# Fitting a minibinder to a staphylococcal EIIA domain

The surface covered by the binder was a hydrophobic patch of strands and loops, with a histidine in its midst and polar and charged groups around it. It belonged to the EIIA type-1 domain of the glucose-specific PTS EIICBA component from Staphylococcus aureus.

Target sequence: DQVFSEKMMGDGIAIKPSQGEVRAPFNGKIQMIFPTKHAIGLVSDSGLELLIHIGLDTVKLNGEGFTLHVEEGQEVKQGDLLINFDLDYIRNHAKSDITPIIVTQ

Starting minibinder, 93 residues: NEELRRRLKEIEAILKGIMPLQKSIMKGGKYMPLSVIRGTLNKLKEKTEEILKEAEGIKEPTELTEIVLIRARMNLDIIIDLLMQVEKAEAAQ

Modelled complex:
Amino acid sequence: DQVFSEKMMGDGIAIKPSQGEVRAPFNGKIQMIFPTKHAIGLVSDSGLELLIHIGLDTVKLNGEGFTLHVEEGQEVKQGDLLINFDLDYIRNHAKSDITPIIVTQ
Amino acid sequence: NEELRRRLKEIEAILKGIMPLQKSIMKGGKYMPLSVIRGTLNKLKEKTEEILKEAEGIKEPTELTEIVLIRARMNLDIIIDLLMQVEKAEAAQ
Repeated sequence: DQVFSEKMMGDGIAIKPSQGEVRAPFNGKIQMIFPTKHAIGLVSDSGLELLIHIGLDTVKLNGEGFTLHVEEGQEVKQGDLLINFDLDYIRNHAKSDITPIIVTQ
Repeated sequence: NEELRRRLKEIEAILKGIMPLQKSIMKGGKYMPLSVIRGTLNKLKEKTEEILKEAEGIKEPTELTEIVLIRARMNLDIIIDLLMQVEKAEAAQ
């Protein structure tokens, strides 16, 4: 999934995904995965921490429409597939497909 | 625009407060009782909902307004997920 900068903020960006894929933006490690699968935290090899939050109001979907391909603590390389999500499902059942990507440290 | 920037700063502070709570829940409340975590999460939820309501009421939203809305909804999702985790952990005790 390509990251398109739509809104710039000091600690992150928000994008509208064109495809239902979340891929690792860097080499690093999966730091956390929320049980509802709508958000994933990563730490790069250089120590940059990111939170990728898929859509808005997506917690209420309780994991429907999301498929994990990684687990917490797993090492990943740039481009590795992390999560597949059903973009149409999110657009129809959640508030928005807007996906914040936030630097958490 | 100063008021909206202040609201954004409050939202960012909420997010920073949330992350340590997630780690505490994963450890079964080892460093902080689950009841304290729940109370803190509920307080953060209420504050986030207030900010969201204020931002949603703005008649002529700006780009900053949209950023506030996005961040508030994201934070609320995270808080709700964590409250669900606390409920699950309490049921297991």

Binder helix 3 supplied most of the interface, with help from helix 1. Nothing was measured; every structure and outcome here was predicted by computation. Each step was built on, and compared with, the best design so far.

## 1. Q22→L

Q22→L, in helix 1, left predicted binding about the same and was not kept. The glutamine had rested against target M32, whereas leucine found no lasting partner, suggesting that this contact was dispensable.

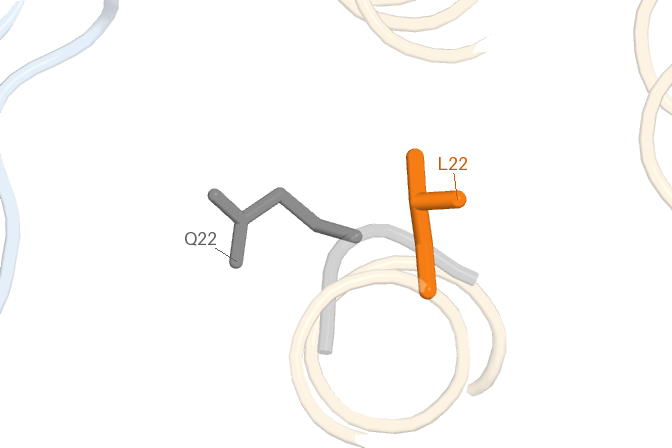
Q22→L with the old binder laid onto the new pose, the old side chain gray and the new orange; target residues, blue in other close-ups, are too distant to appear. These views use one predicted model apiece and draw its polar contacts as dashes; some don't hold up in repeat predictions, and the text doesn't count them.

## 2. M19→W

M19→W, also in helix 1, was predicted to strengthen binding and was carried forward. Methionine had touched target M32, and tryptophan reached target L51 as well. The broad ring may have covered these hydrophobic strand residues more fully.

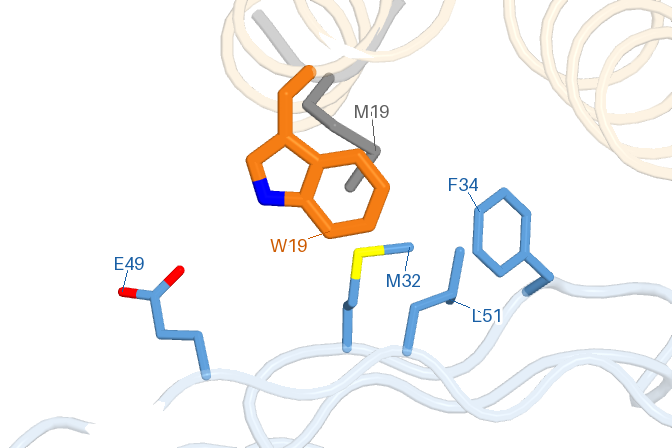
M19→W beside target M32, F34, E49 and L51.

## 3. D77→Y

D77→Y, in helix 3, was predicted to weaken binding greatly and was discarded. Aspartate had hydrogen-bonded to target H53 and the backbone of target D57 and T58. With tyrosine, the binder could not be placed reliably. A bulky ring probably could not replace a small carboxylate nestled against a loop.

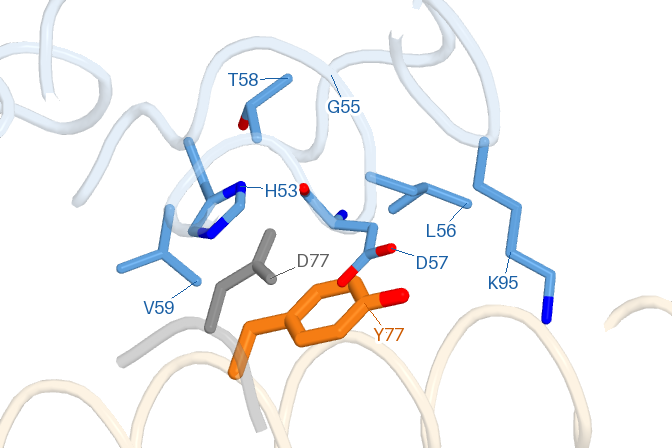
D77→Y with target H53, D57, T58 and V59.

## 4. E46→K

With E46→K, in helix 2, predicted binding strengthened, and the substitution stayed. Neither side chain engaged the target steadily. Elsewhere, binder E66 gained a salt bridge to target K7 and binder R71 met target I102, so the benefit may have been indirect.

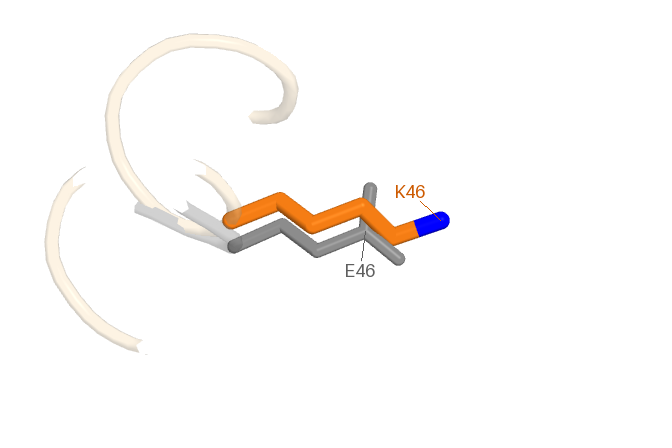
E46→K, with no target residue close enough to show.

## 5. E12→L

E12→L, in helix 1, made little difference to predicted binding and was not adopted. Glutamate had sat against the similarly charged target D11, which leucine only grazed. Removing that apparent repulsion was not enough by itself.

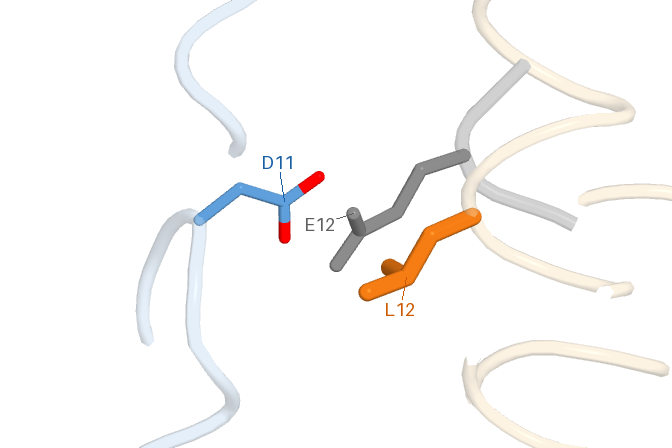
E12→L near target D11.

## 6. S24→G

S24→G, in helix 1, was predicted to weaken binding and was dropped. Neither residue had a stable target partner, but binder W19 lost touch with target T104, and binder Q22 with target M32. Glycine's flexibility may have loosened the helix carrying them.

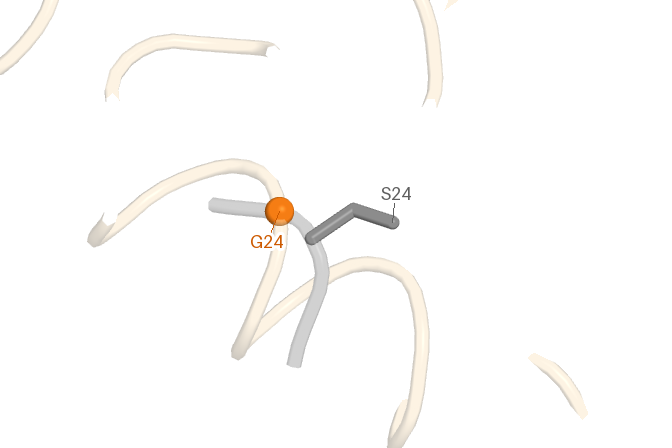
S24→G, with no target residue within drawing range.

## 7. E12→L and D81→E

E12→L and D81→E together were predicted to strengthen binding, and both were kept. Binder L12 lightly brushed target M9 and D11. In helix 3, E81 preserved the aspartate's contact with target F34 and a hydrogen bond to target T36, while giving up target H38 and the T36 backbone. Since E12→L alone had been neutral, the gain probably required the longer acid, by itself or in combination.

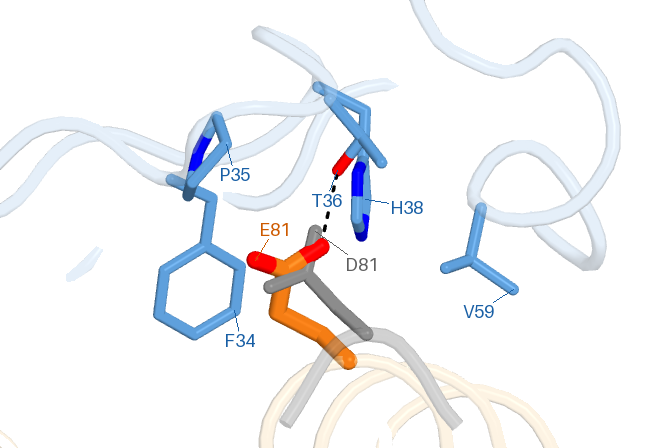
D81→E beside target F34, P35, T36 and H38.

## 8. M84→Q

M84→Q, in helix 3, probably weakened predicted binding and was left behind. Methionine had only skimmed target T36, and glutamine skimmed target T36 and V59. Such marginal contacts offered no clear explanation.

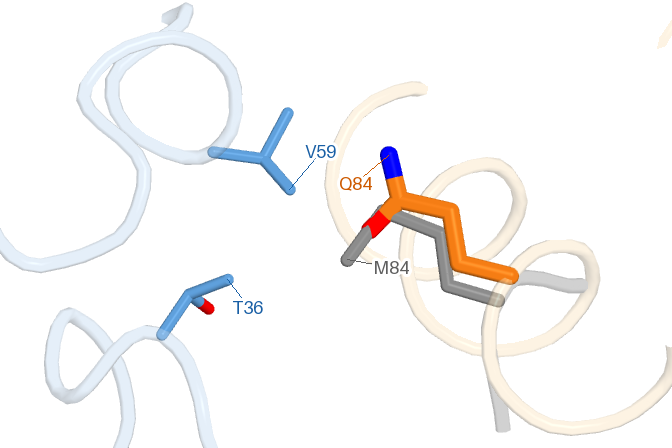
M84→Q near target T36 and V59.

## 9. I70→L

I70→L, in helix 3, was predicted to weaken binding, so isoleucine remained. It had lain against target K7, L56 and I98; leucine kept target I98 but shifted to target F4, M8 and P100. Because the two are similarly hydrophobic, the shape of the branch probably mattered.

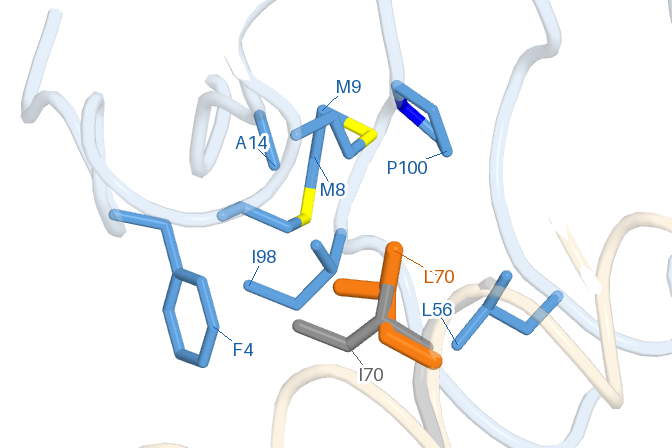
I70→L among target F4, M8, L56, I98 and P100.

## 10. R71→Y and D77→N

The helix 3 pair R71→Y and D77→N sharply weakened predicted binding and was rejected. Arginine had formed a salt bridge with target D11 and leaned on target M9 and I102, while aspartate had held target H53 and the nearby loop backbone. No trustworthy arrangement emerged afterward, and this step alone could not divide the blame.

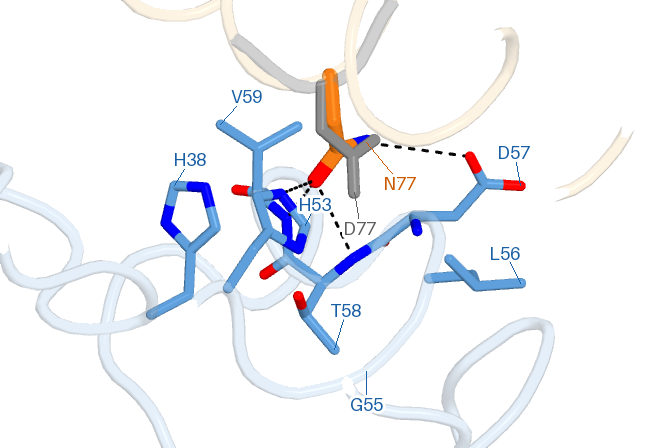
D77→N with target H53, D57, T58 and V59.

## 11. W19→M

The reversion W19→M left predicted binding essentially unchanged, and tryptophan stayed. Methionine lost target T104 but this time reached both target M32 and L51. That coverage may explain why tryptophan's earlier advantage did not reappear.

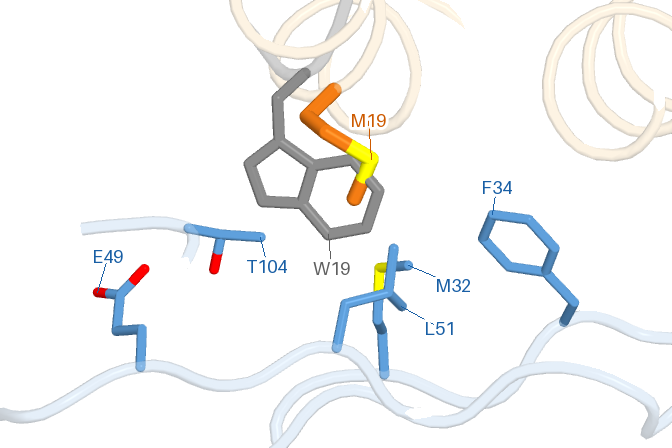
W19→M beside target M32, L51 and T104.

## 12. R38→K and I67→N

R38→K and I67→N had no clear joint effect on predicted binding, and neither was retained. Position 38, in helix 2, made no lasting target contact with either side chain. In helix 3, asparagine touched target M9 as isoleucine had, suggesting tolerance for a polar residue.

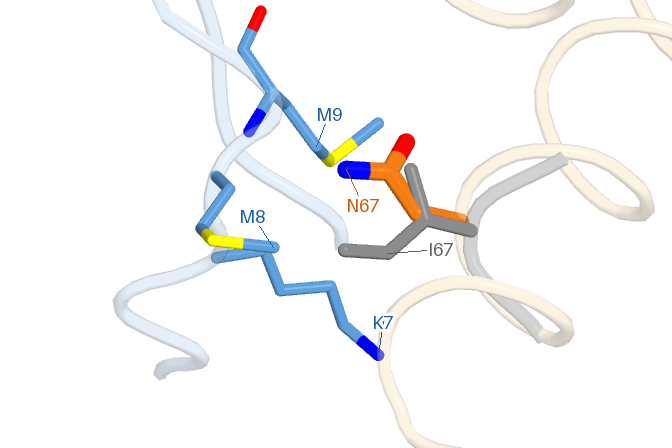
I67→N near target K7, M8 and M9.

## 13. I67→T

After I67→T, predicted binding was about level, and the best design so far stood. Threonine exchanged target M9 for target M8 and E6, hydrogen-bonding to the latter. A bond at the rim competes with water, which may be why it brought no net gain.

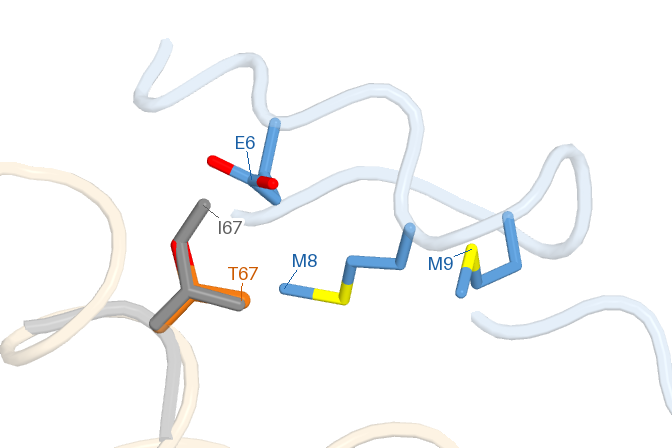
I67→T beside target E6, M8 and M9.

## 14. R73→W

R73→W, in helix 3, was predicted neither to strengthen nor to weaken binding and was set aside. Tryptophan kept arginine's contacts with target L56 and K95, added target D57, and removed a positive charge near that lysine. Binder I78 meanwhile lost target F34, so gains and losses may have cancelled.

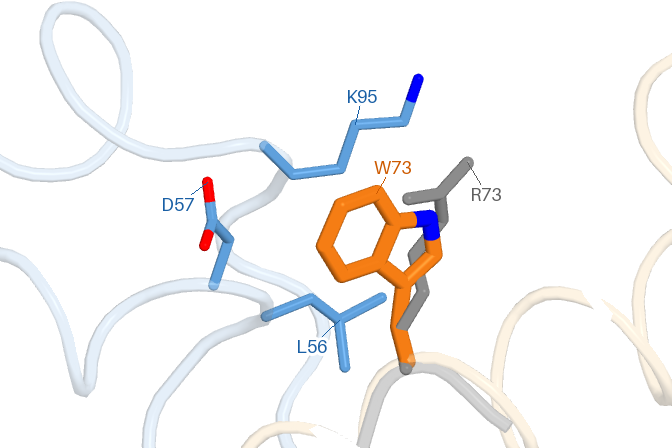
R73→W with target L56, D57 and K95.

## 15. E3→K and W19→F

E3→K and W19→F, both in helix 1, were predicted to weaken binding and were not kept. Position 3 had no steady partner before or after, and phenylalanine met target M32, L51 and T104 just as tryptophan had. These contacts did not explain the loss.

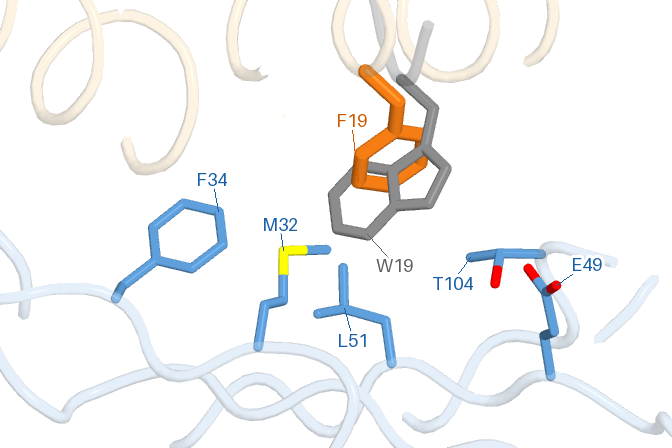
W19→F beside target M32, L51 and T104.

## 16. D77→N

D77→N alone was predicted to weaken binding severely and was discarded. The aspartate's hydrogen-bonded fit gave way to a complex with no dependable placement, showing that this substitution could suffice for the loss in step 10. Asparagine is nearly the same size, so the carboxylate's charge and hydrogen-bond acceptors probably mattered, despite the acidic target D57 nearby.

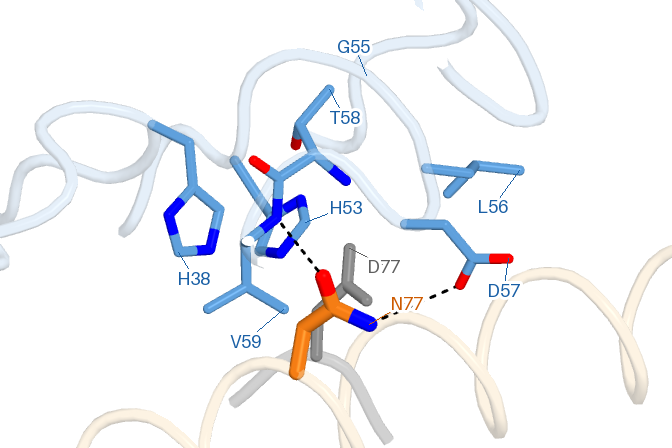
D77→N among target H38, H53, D57 and T58.

## 17. W19→F and I67→N

Combining W19→F with I67→N weakened predicted binding, and neither went forward. Phenylalanine kept target M32 but traded target L51 and T104 for Q31; asparagine touched target M8 rather than M9. Both designs containing F19 had lost ground, casting suspicion on it, although it was never tested alone.

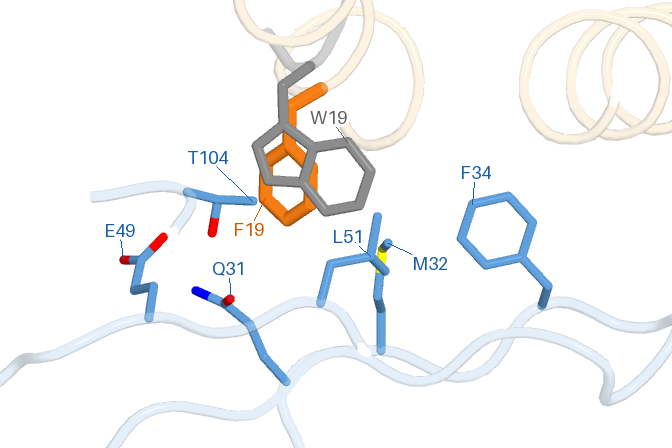
W19→F with target Q31, M32, L51 and T104.

## 18. P20→A

P20→A, in helix 1, was predicted to strengthen binding and was kept. Neither residue held the target directly, but binder Q22 and M26 now settled against target M32. Removing proline may have made the helix more regular. The gain came even though binder D77 lost its hydrogen bond to target H53.

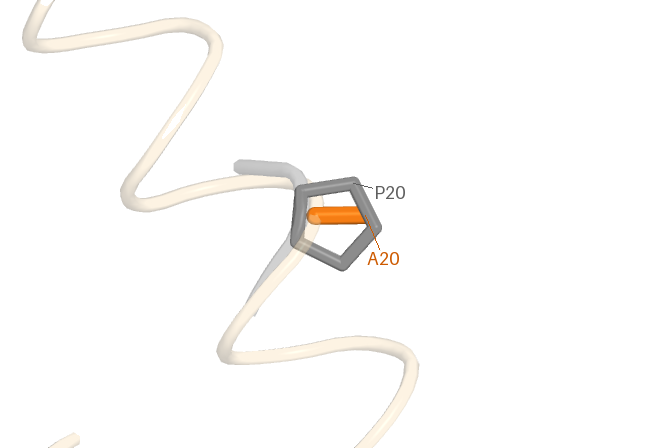
P20→A, with no target residue near enough to draw.

## What this target wants from a binder

The best design overall came from step 18 and carried E12→L, M19→W, P20→A, E46→K and D81→E. It was predicted to bind far better than the start, with moderate confidence in the modelled interface.

Final sequence: NEELRRRLKEILAILKGIWALQKSIMKGGKYMPLSVIRGTLNKLKKKTEEILKEAEGIKEPTELTEIVLIRARMNLDIIIELLMQVEKAEAAQ

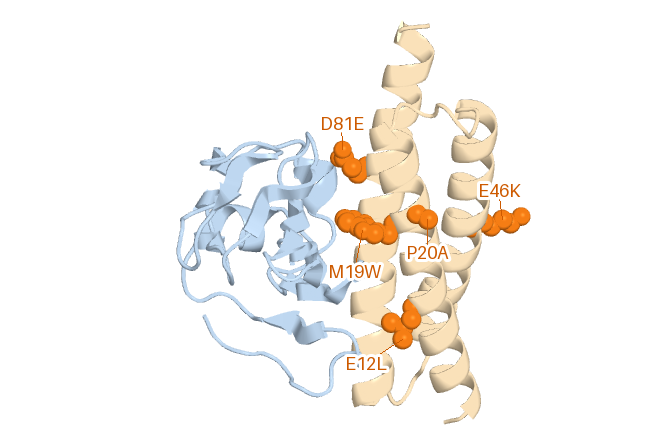
The final complex, with the target pale blue, the binder pale orange and side chains that differ from the start as orange spheres.

The predictions favored, most clearly, aspartate at binder position 77, accepting hydrogen bonds from the backbone of target D57 and T58. Along the same helix, they favored isoleucine at 70 against target L56 and I98, and glutamate at 81 beside target F34 and T36, at least when paired with binder L12. Binder M74 and I78 covered the patch around target H53, and binder R71 paired with target D11, though none was tested individually.

On helix 1, the predictions favored tryptophan at 19 spanning target M32 and L51, with methionine comparable in a later background, and alanine over proline at 20. They also preferred lysine to glutamate at binder position 46, away from the interface. Binder positions 22, 67 and 73 tolerated the single substitutions tried. The choices to avoid were tyrosine or asparagine at 77 above all, then leucine at 70, glycine at 24 and, less certainly, phenylalanine at 19 and glutamine at 84.